Mutations in a minibinder against a MarR family regulator

The target is a DNA-binding MarR family transcriptional regulator from the Terrabacteria group.

Target sequence: MAKQKLSQKQEAVWTSYQRMRLRLAGQLNQELAQKTGLSEADFEILSLLSQKAEEPVRALALRCGLEWEKSRLSHQLRRMEARGLITRGECPEDNRGTVIRATELGRKLAIEARDCYEQAVQRYVMDVLTPEQLEALGSISERILKQLEKPHRS

Starting binder sequence: MSRFYFRRFFDDDDERLFERLRKELLSWLGKPIDYVEFFRDRDDGEVDFALIYVGDEAYLYIFD

Folding the sequences together gives this model.
Amino acid sequence: MAKQKLSQKQEAVWTSYQRMRLRLAGQLNQELAQKTGLSEADFEILSLLSQKAEEPVRALALRCGLEWEKSRLSHQLRRMEARGLITRGECPEDNRGTVIRATELGRKLAIEARDCYEQAVQRYVMDVLTPEQLEALGSISERILKQLEKPHRS
Amino acid sequence: MSRFYFRRFFDDDDERLFERLRKELLSWLGKPIDYVEFFRDRDDGEVDFALIYVGDEAYLYIFD
Repeated sequence: MAKQKLSQKQEAVWTSYQRMRLRLAGQLNQELAQKTGLSEADFEILSLLSQKAEEPVRALALRCGLEWEKSRLSHQLRRMEARGLITRGECPEDNRGTVIRATELGRKLAIEARDCYEQAVQRYVMDVLTPEQLEALGSISERILKQLEKPHRS
Repeated sequence: MSRFYFRRFFDDDDERLFERLRKELLSWLGKPIDYVEFFRDRDDGEVDFALIYVGDEAYLYIFD
């Protein structure tokens, strides 16, 4: 009756994946900041506000941006408003919601950030994978996502 | 497990909230809402905010 431990090979693979994931995220965020002055949080929120109704909005970025606590989101929005990236819309007074939209500056920077992000993904990920590796990455991602969608483990 | 559910099928509560938003925002937007996603707290089921789509624009509505 042994505890469930990763093998040496499994541990090495997992460590490499984790190092790659963290290093890649740091590189993308650094380039984003250099090119646009936006933080990752700025970009996530502006990306949500720049989505079109005809496009699927079920991307991982949407889920990440909306996993924030309400108070934390409000604080980030205040900082973005102070920098002219978003603005509050006028709402009827008998309703107590706050409407947020991107400013013209915010939308322009979101476009620049998306272009920067896509170019970096191309350079650091797509250009270094063989067609077989890219196919495998997609398959691996789908399998793990399916496992994470299961409601219960027994 | 995610803190928020992925967009799910409209139920009676979702329809009621959508109707409220539609009335509240129609005069302000001047256009009908094309699509809405409600984001509910997992623990109490209350909606915290909505992502509202109107044409080529999106709005984040924060419920008080």

All structures and effects on binding described here come from computation, not from measurement.

Step 1 makes two mutations in the starting binder, F4S and E24Q. F4, in a loop, rests against target L66 and E67, while E24, in the helix, lies against target N95. The pair is predicted to be tolerated, with no gain, so the starting design remains the baseline. S4 has no lasting contact, Q24 hydrogen bonds to target D94, and binder A58 and D64 gain backbone hydrogen bonds to target L49 and R96. These bonds may offset the lost aromatic packing.

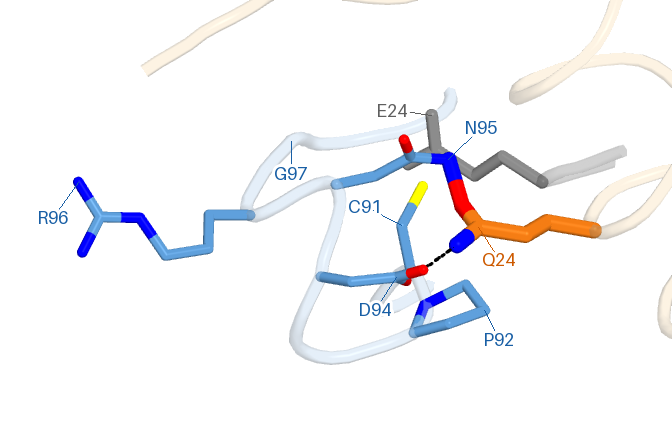
E24Q near target D94, N95 and R96, with the old side chain in gray, the new one in orange and target residues in blue. Only one of the repeated predictions is pictured each time, with dashes for its possible hydrogen bonds; only those that persist from model to model count as bonds in the text.

Step 2 combines G55L and A58K. The loop residue G55 grazes target A53, and A58, on the third strand, sits against target L49. This change is predicted to be damaging and is dropped. The variant cannot be placed reliably on the target. Lysine may be too large and polar beside L49, or the loop may need the flexibility of glycine.

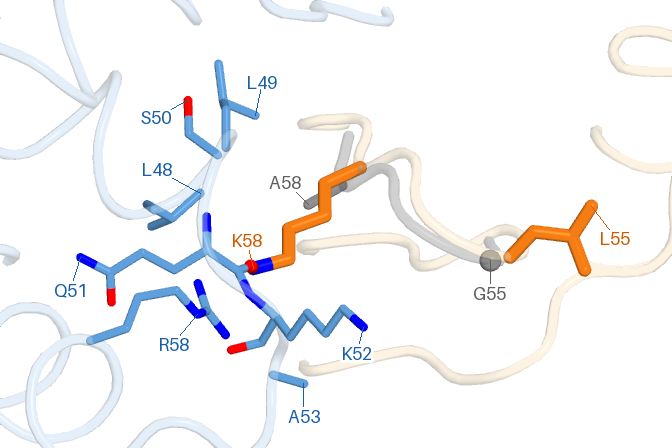
A58K and G55L near target L49, Q51, K52 and A53.

Step 3 tries E37K, on the first strand, and D64E, at the C terminus. E37 only brushes target V57, and D64 lies against target R96. The mutations are predicted to be tolerated, and the baseline stays. K37 remains peripheral, while E64 forms a backbone hydrogen bond with target R96, contacts G97 and hydrogen bonds to T98. These added contacts bring no evident benefit.

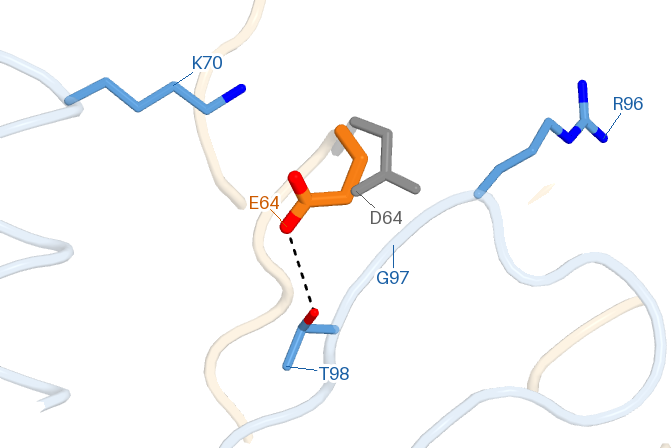
D64E beside target R96, G97 and T98.

Step 4 replaces two phenylalanines through F39H and F63Q. F39, on the first strand, skims target L66, and F63, on the third, hydrogen bonds through its backbone to target K70. The pair is predicted to be tolerated and is not kept. That result is doubtful, since the variant has no dependable docked position, and it is weak evidence that either ring is dispensable.

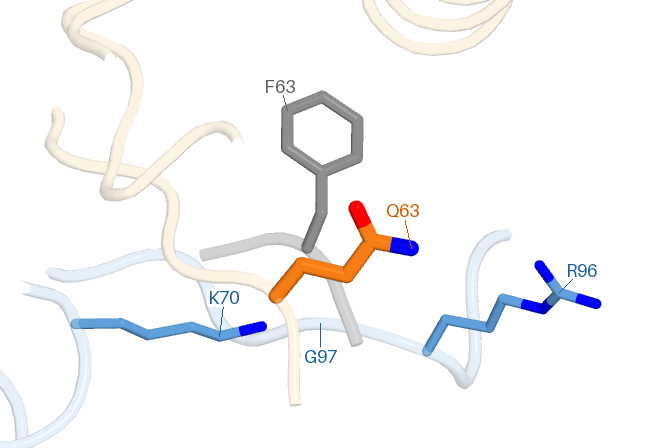
F63Q near target K70, R96 and G97.

Step 5 introduces F9Q and D64N. F9 is a loop residue without a stable target contact, and D64 rests on target R96. Together they are predicted to be advantageous, and both enter the baseline. Q9 stays off the interface. N64 still lies against R96 and hydrogen bonds to the backbones of target N95 and R96, although binder R20 now sits near the like charge of R96. An amide can donate a hydrogen bond where a carboxylate cannot, which may explain why glutamate brought no gain here, but F9Q could also contribute.

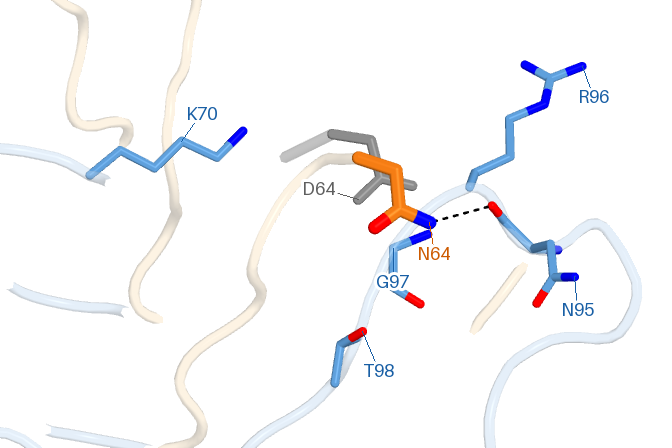
D64N beside target N95, R96 and G97.

Step 6 tests Y5W and L25M. Y5, in a loop, leans on target L66, and the helix residue L25 just reaches target V99. Both are predicted to be tolerated as a pair, leaving the baseline unchanged. W5 lies against target R63 instead, and M25 touches V99 as lightly as leucine does. One aromatic contact seems to replace another of similar worth.

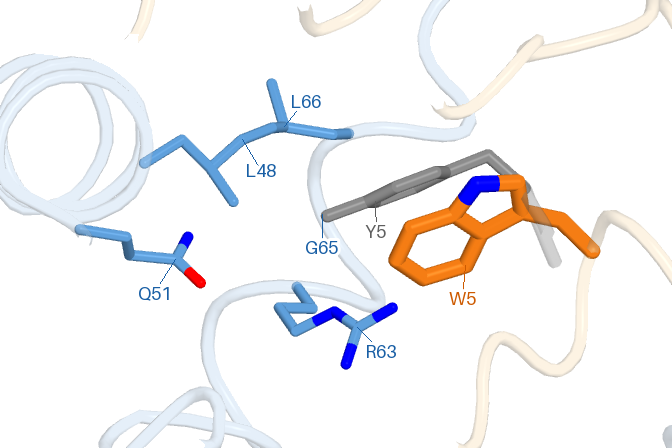
Y5W near target R63, G65 and L66.

Step 7 pairs R7K with L25I. The loop residue R7 has no persistent target contact in this baseline, and L25 grazes target V99. The prediction is that these are tolerated, and neither is carried forward. K7 stays free and I25 still grazes V99, so these conservative swaps probably leave the interface much as it is.

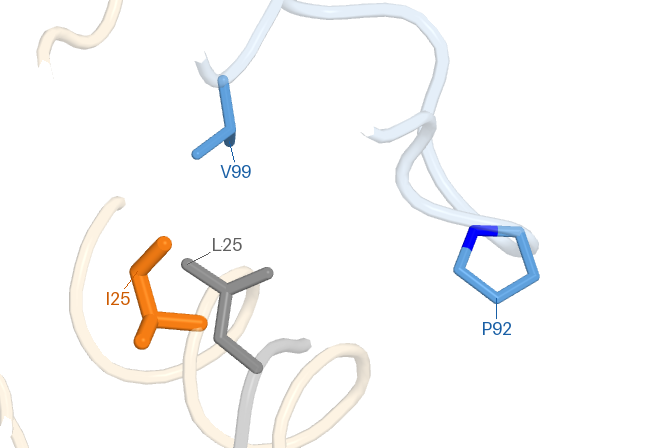
L25I near target P92 and V99.

Step 8 makes D56E and L60Q. D56, in a loop, forms a salt bridge with target K52. L60, on the third strand, nestles against target L77 and I100 and shares a backbone hydrogen bond with I100. The combination is predicted to be severely damaging and is discarded. No reliable bound arrangement emerges. Since D56E preserves the charge, the likelier cause is a polar amide placed among hydrophobic side chains.

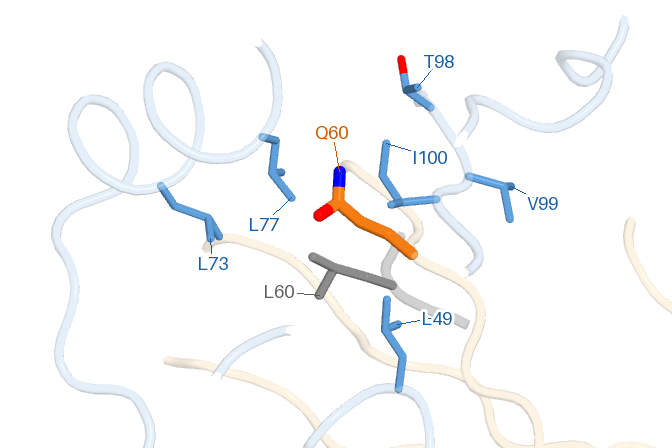
L60Q, laid onto the earlier design's pose, near target L49, L73, L77 and I100.

Step 9 changes two neighbors with Y59K and L60T. Y59 lies across target V99 and R101, and L60 contacts target L77 and I100. These are predicted to be highly damaging, so the baseline stands. The binder's placement becomes uncertain. Lysine would bring positive charge toward R101 while removing a ring, and threonine is smaller and more polar than leucine, so either could be responsible.

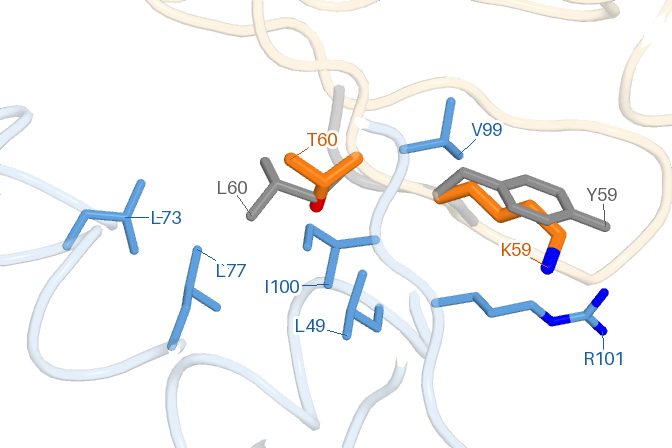
L60T and Y59K, laid onto the earlier design's pose, near target L77, V99, I100 and R101.

Step 10 tries M1W and L60V. M1 makes no regular contact with the target, whereas L60 sits against target L77 and I100. The variant is predicted to be damaging and is set aside. W1 finds no partner. V60 keeps the backbone bond and touches target L49 and I100 but no longer L77, and binder E57 loses its salt bridge to target R101. Valine probably fills this hydrophobic site less completely.

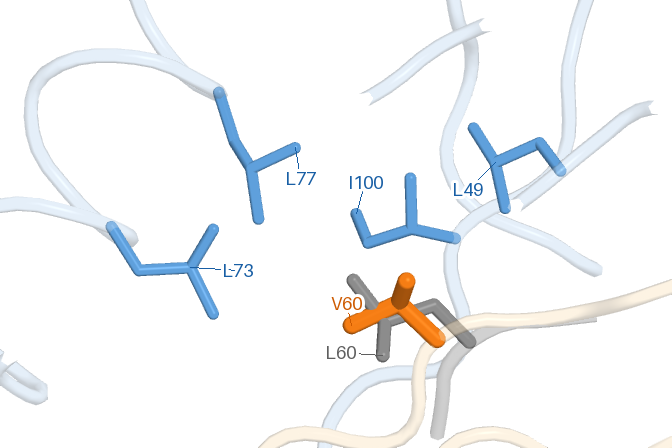
L60V among target L49, L73, L77 and I100.

Step 11 combines E24M and L60I. E24 lies against target R96 and close to the like charge of target D94, and L60 touches target L77 and I100. This pair is predicted to be advantageous and becomes part of the baseline. The binder shifts, with M24 grazing target V99 and I60 meeting target L49 while retaining the backbone bond to I100. Binder Y53 gains a hydrogen bond to the backbone of target L48, binder E57 a salt bridge to target R107, and binder Y61 a contact with target T98. Relief of charge repulsion and a better fit of isoleucine are both plausible causes.

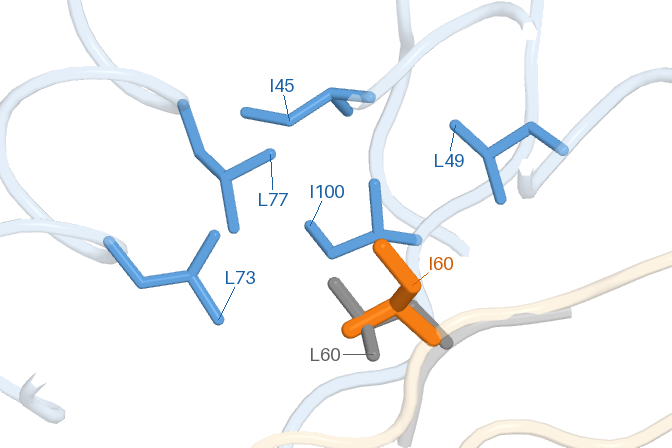
L60I among target I45, L49, L73, L77 and I100.

Step 12 introduces R7Q and Y53F. R7 has no settled contact. Y53, on the second strand, lies along target Q51, K52 and A53 and hydrogen bonds to the backbone of target L48. The mutations are predicted to be damaging and are not adopted. F53 keeps the packing and adds target V57, but lacks the hydroxyl for that bond. This loss is the likelier cause, apparently outweighing new hydrogen bonds from binder S27 and N64 to target E93 and R96.

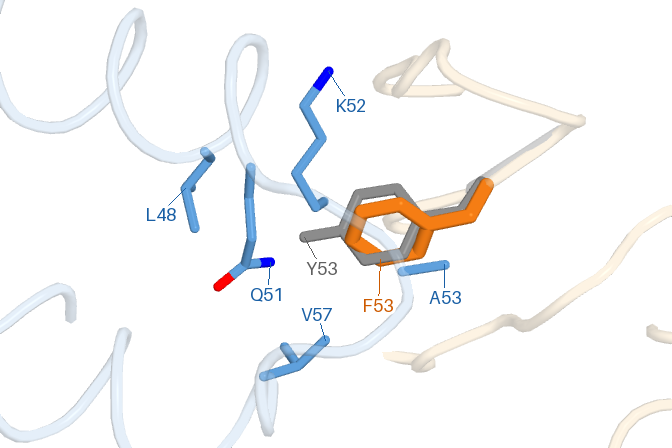
Y53F near target L48, Q51, K52, A53 and V57.

Step 13 couples Y53F with Y61M. Y53 bonds to the target L48 backbone, while Y61, on the third strand, covers target G97, T98 and V99 and hydrogen bonds to the G97 backbone. The result is predicted to be severely damaging, and the baseline holds. Both hydrogen bonds disappear, and M61 touches only G97 and V99. The larger penalty than in step 12 suggests that the ring or hydroxyl of Y61 matters too.

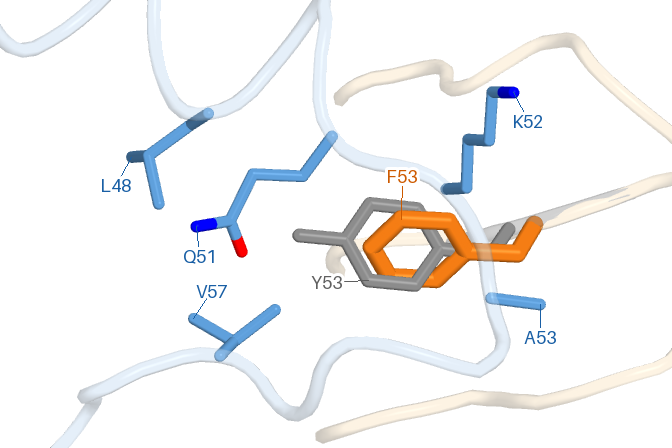
Y53F beside target L48, Q51, K52 and A53.

Step 14 applies Y53F with I60L. Y53 has the same contacts as before, and I60 rests on target L49. This combination is predicted to be damaging and is dropped. F53 again loses the bond to target L48, L60 contacts target L77 in place of L49, and the salt bridge from binder E57 to target R107 breaks. Every variant carrying Y53F fares worse, which points to the hydroxyl, though the mutation is never tested alone.

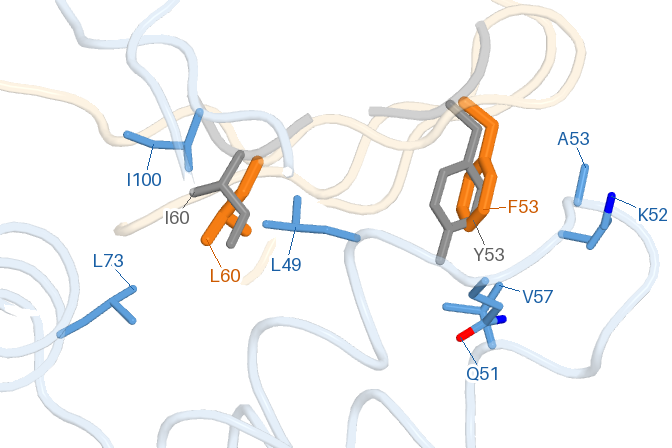
Y53F and I60L near target L49, Q51, A53 and I100.

Step 15 makes R7K and I60P. R7 is off the interface, while I60 touches target L49 and pairs its backbone with target I100. A strongly damaging effect is predicted, and neither mutation is kept. The complex cannot be modelled with confidence. R7K is tolerated in step 7, so suspicion falls on proline, which has no backbone NH and fits poorly in a paired strand.

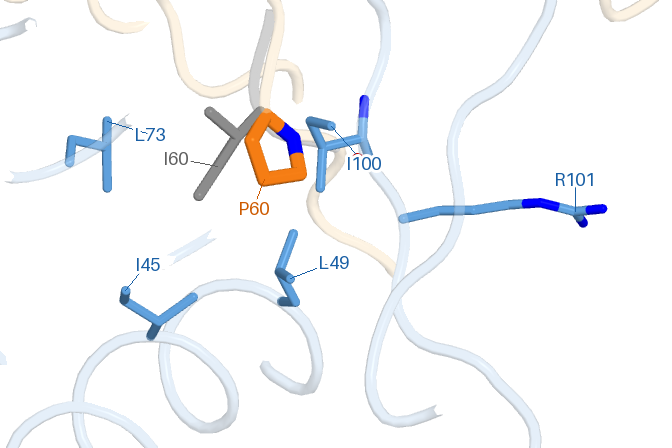
I60P, laid onto the earlier design's pose, near target L49, L73 and I100.

Step 16 tests D56E and I62H. D56 now only brushes target K52. I62, on the third strand, fits against target K70, L73 and L77 and shares a backbone hydrogen bond with target T98. The pair is predicted to be very damaging and is discarded. There is no trustworthy docked structure to inspect, but a polar histidine ring probably suits the two target leucines poorly. A contribution from D56E cannot be excluded.

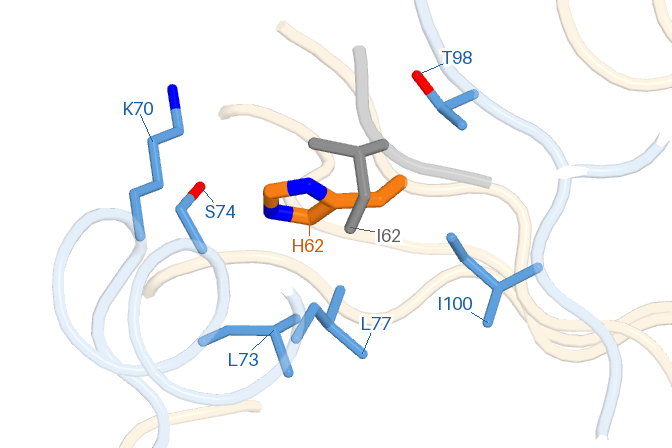
I62H near target K70, L73, L77 and T98.

Step 17 introduces L25F and Y59F. L25 has no stable target contact at this point, and Y59 lies across target V99 and R101. The two are predicted to be advantageous and join the baseline. F25 just reaches V99, and F59 keeps the tyrosine's contacts. Binder Y53 loses its bond to target L48, and binder E57 its salt bridge to target R107, so neither interaction appears essential. The contacts do not explain the gain.

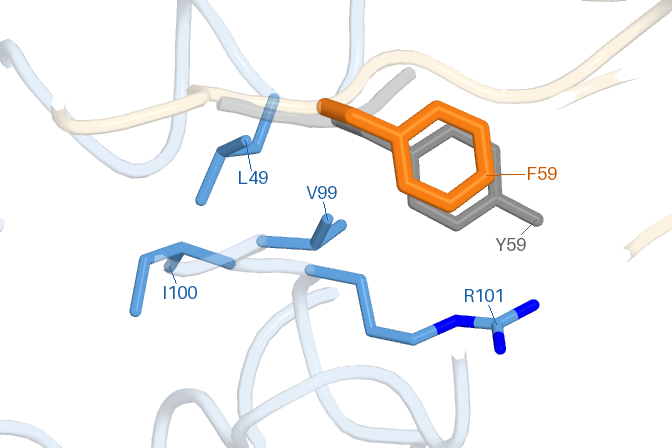
Y59F beside target V99, I100 and R101.

Step 18 tries D14E, in the helix, and R42E, in a loop. Neither original residue holds a contact with the target. The changes are predicted to be tolerated and are not carried forward. Both glutamates stay off the interface, which probably explains why even a charge reversal matters little. Binder E57 regains its salt bridge to target R107 without clear benefit.

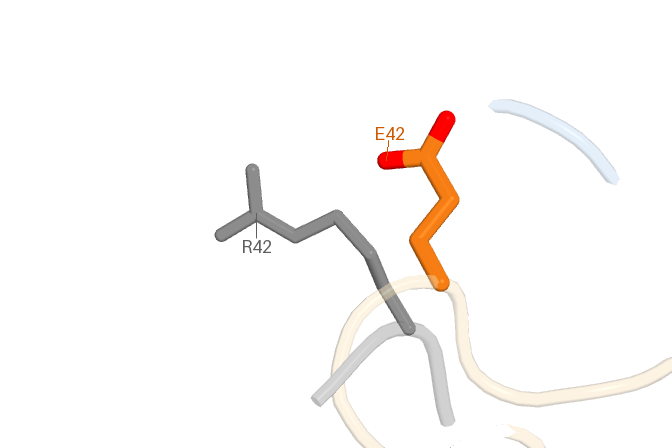
R42E, with no target residue close enough to be drawn.

The best design is the baseline from step 17, carrying F9Q, E24M, L25F, Y59F, L60I and D64N. Together these are predicted to be strongly advantageous over the start, and the interface is modelled with confidence.

Final binder sequence: MSRFYFRRQFDDDDERLFERLRKMFLSWLGKPIDYVEFFRDRDDGEVDFALIYVGDEAFIYIFN

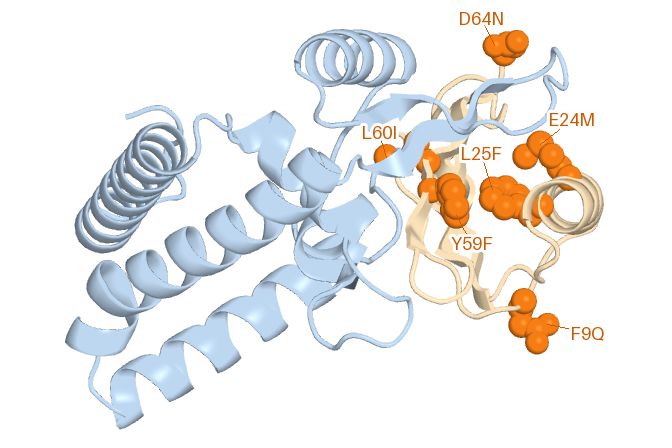
The final complex, with the target in pale blue, the binder in pale orange and side chains that differ from the start as orange spheres.

The predictions favor a binder whose third strand pairs with the target strand at T98 and I100, through the backbones of binder positions 62 and 60. Isoleucine suits both, lying against target L49 from position 60 and target L73 and L77 from position 62. On the strand's other face, they favor aromatic rings, with F59 over target V99 and R101 and Y61 along target G97 to V99. Tyrosine appears preferable to phenylalanine at binder position 53, and the favored design has neutral side chains at 24 and 64, beside the target loop around D94 to R96. Binder W28, F49 and L51 add packing, and D56 and E57 form salt bridges with target K52 and R101, though their individual worth is untested.

The predictions weigh against polar residues at binder positions 60 and 62, valine or proline at 60, loss of the ring at 59 or 61, and bulky replacements at 55 and 58 together. Because the mutations come in pairs, these preferences are inferences, with the broadest support for a leucine-sized hydrophobic side chain at position 60 that keeps the strand pairing intact.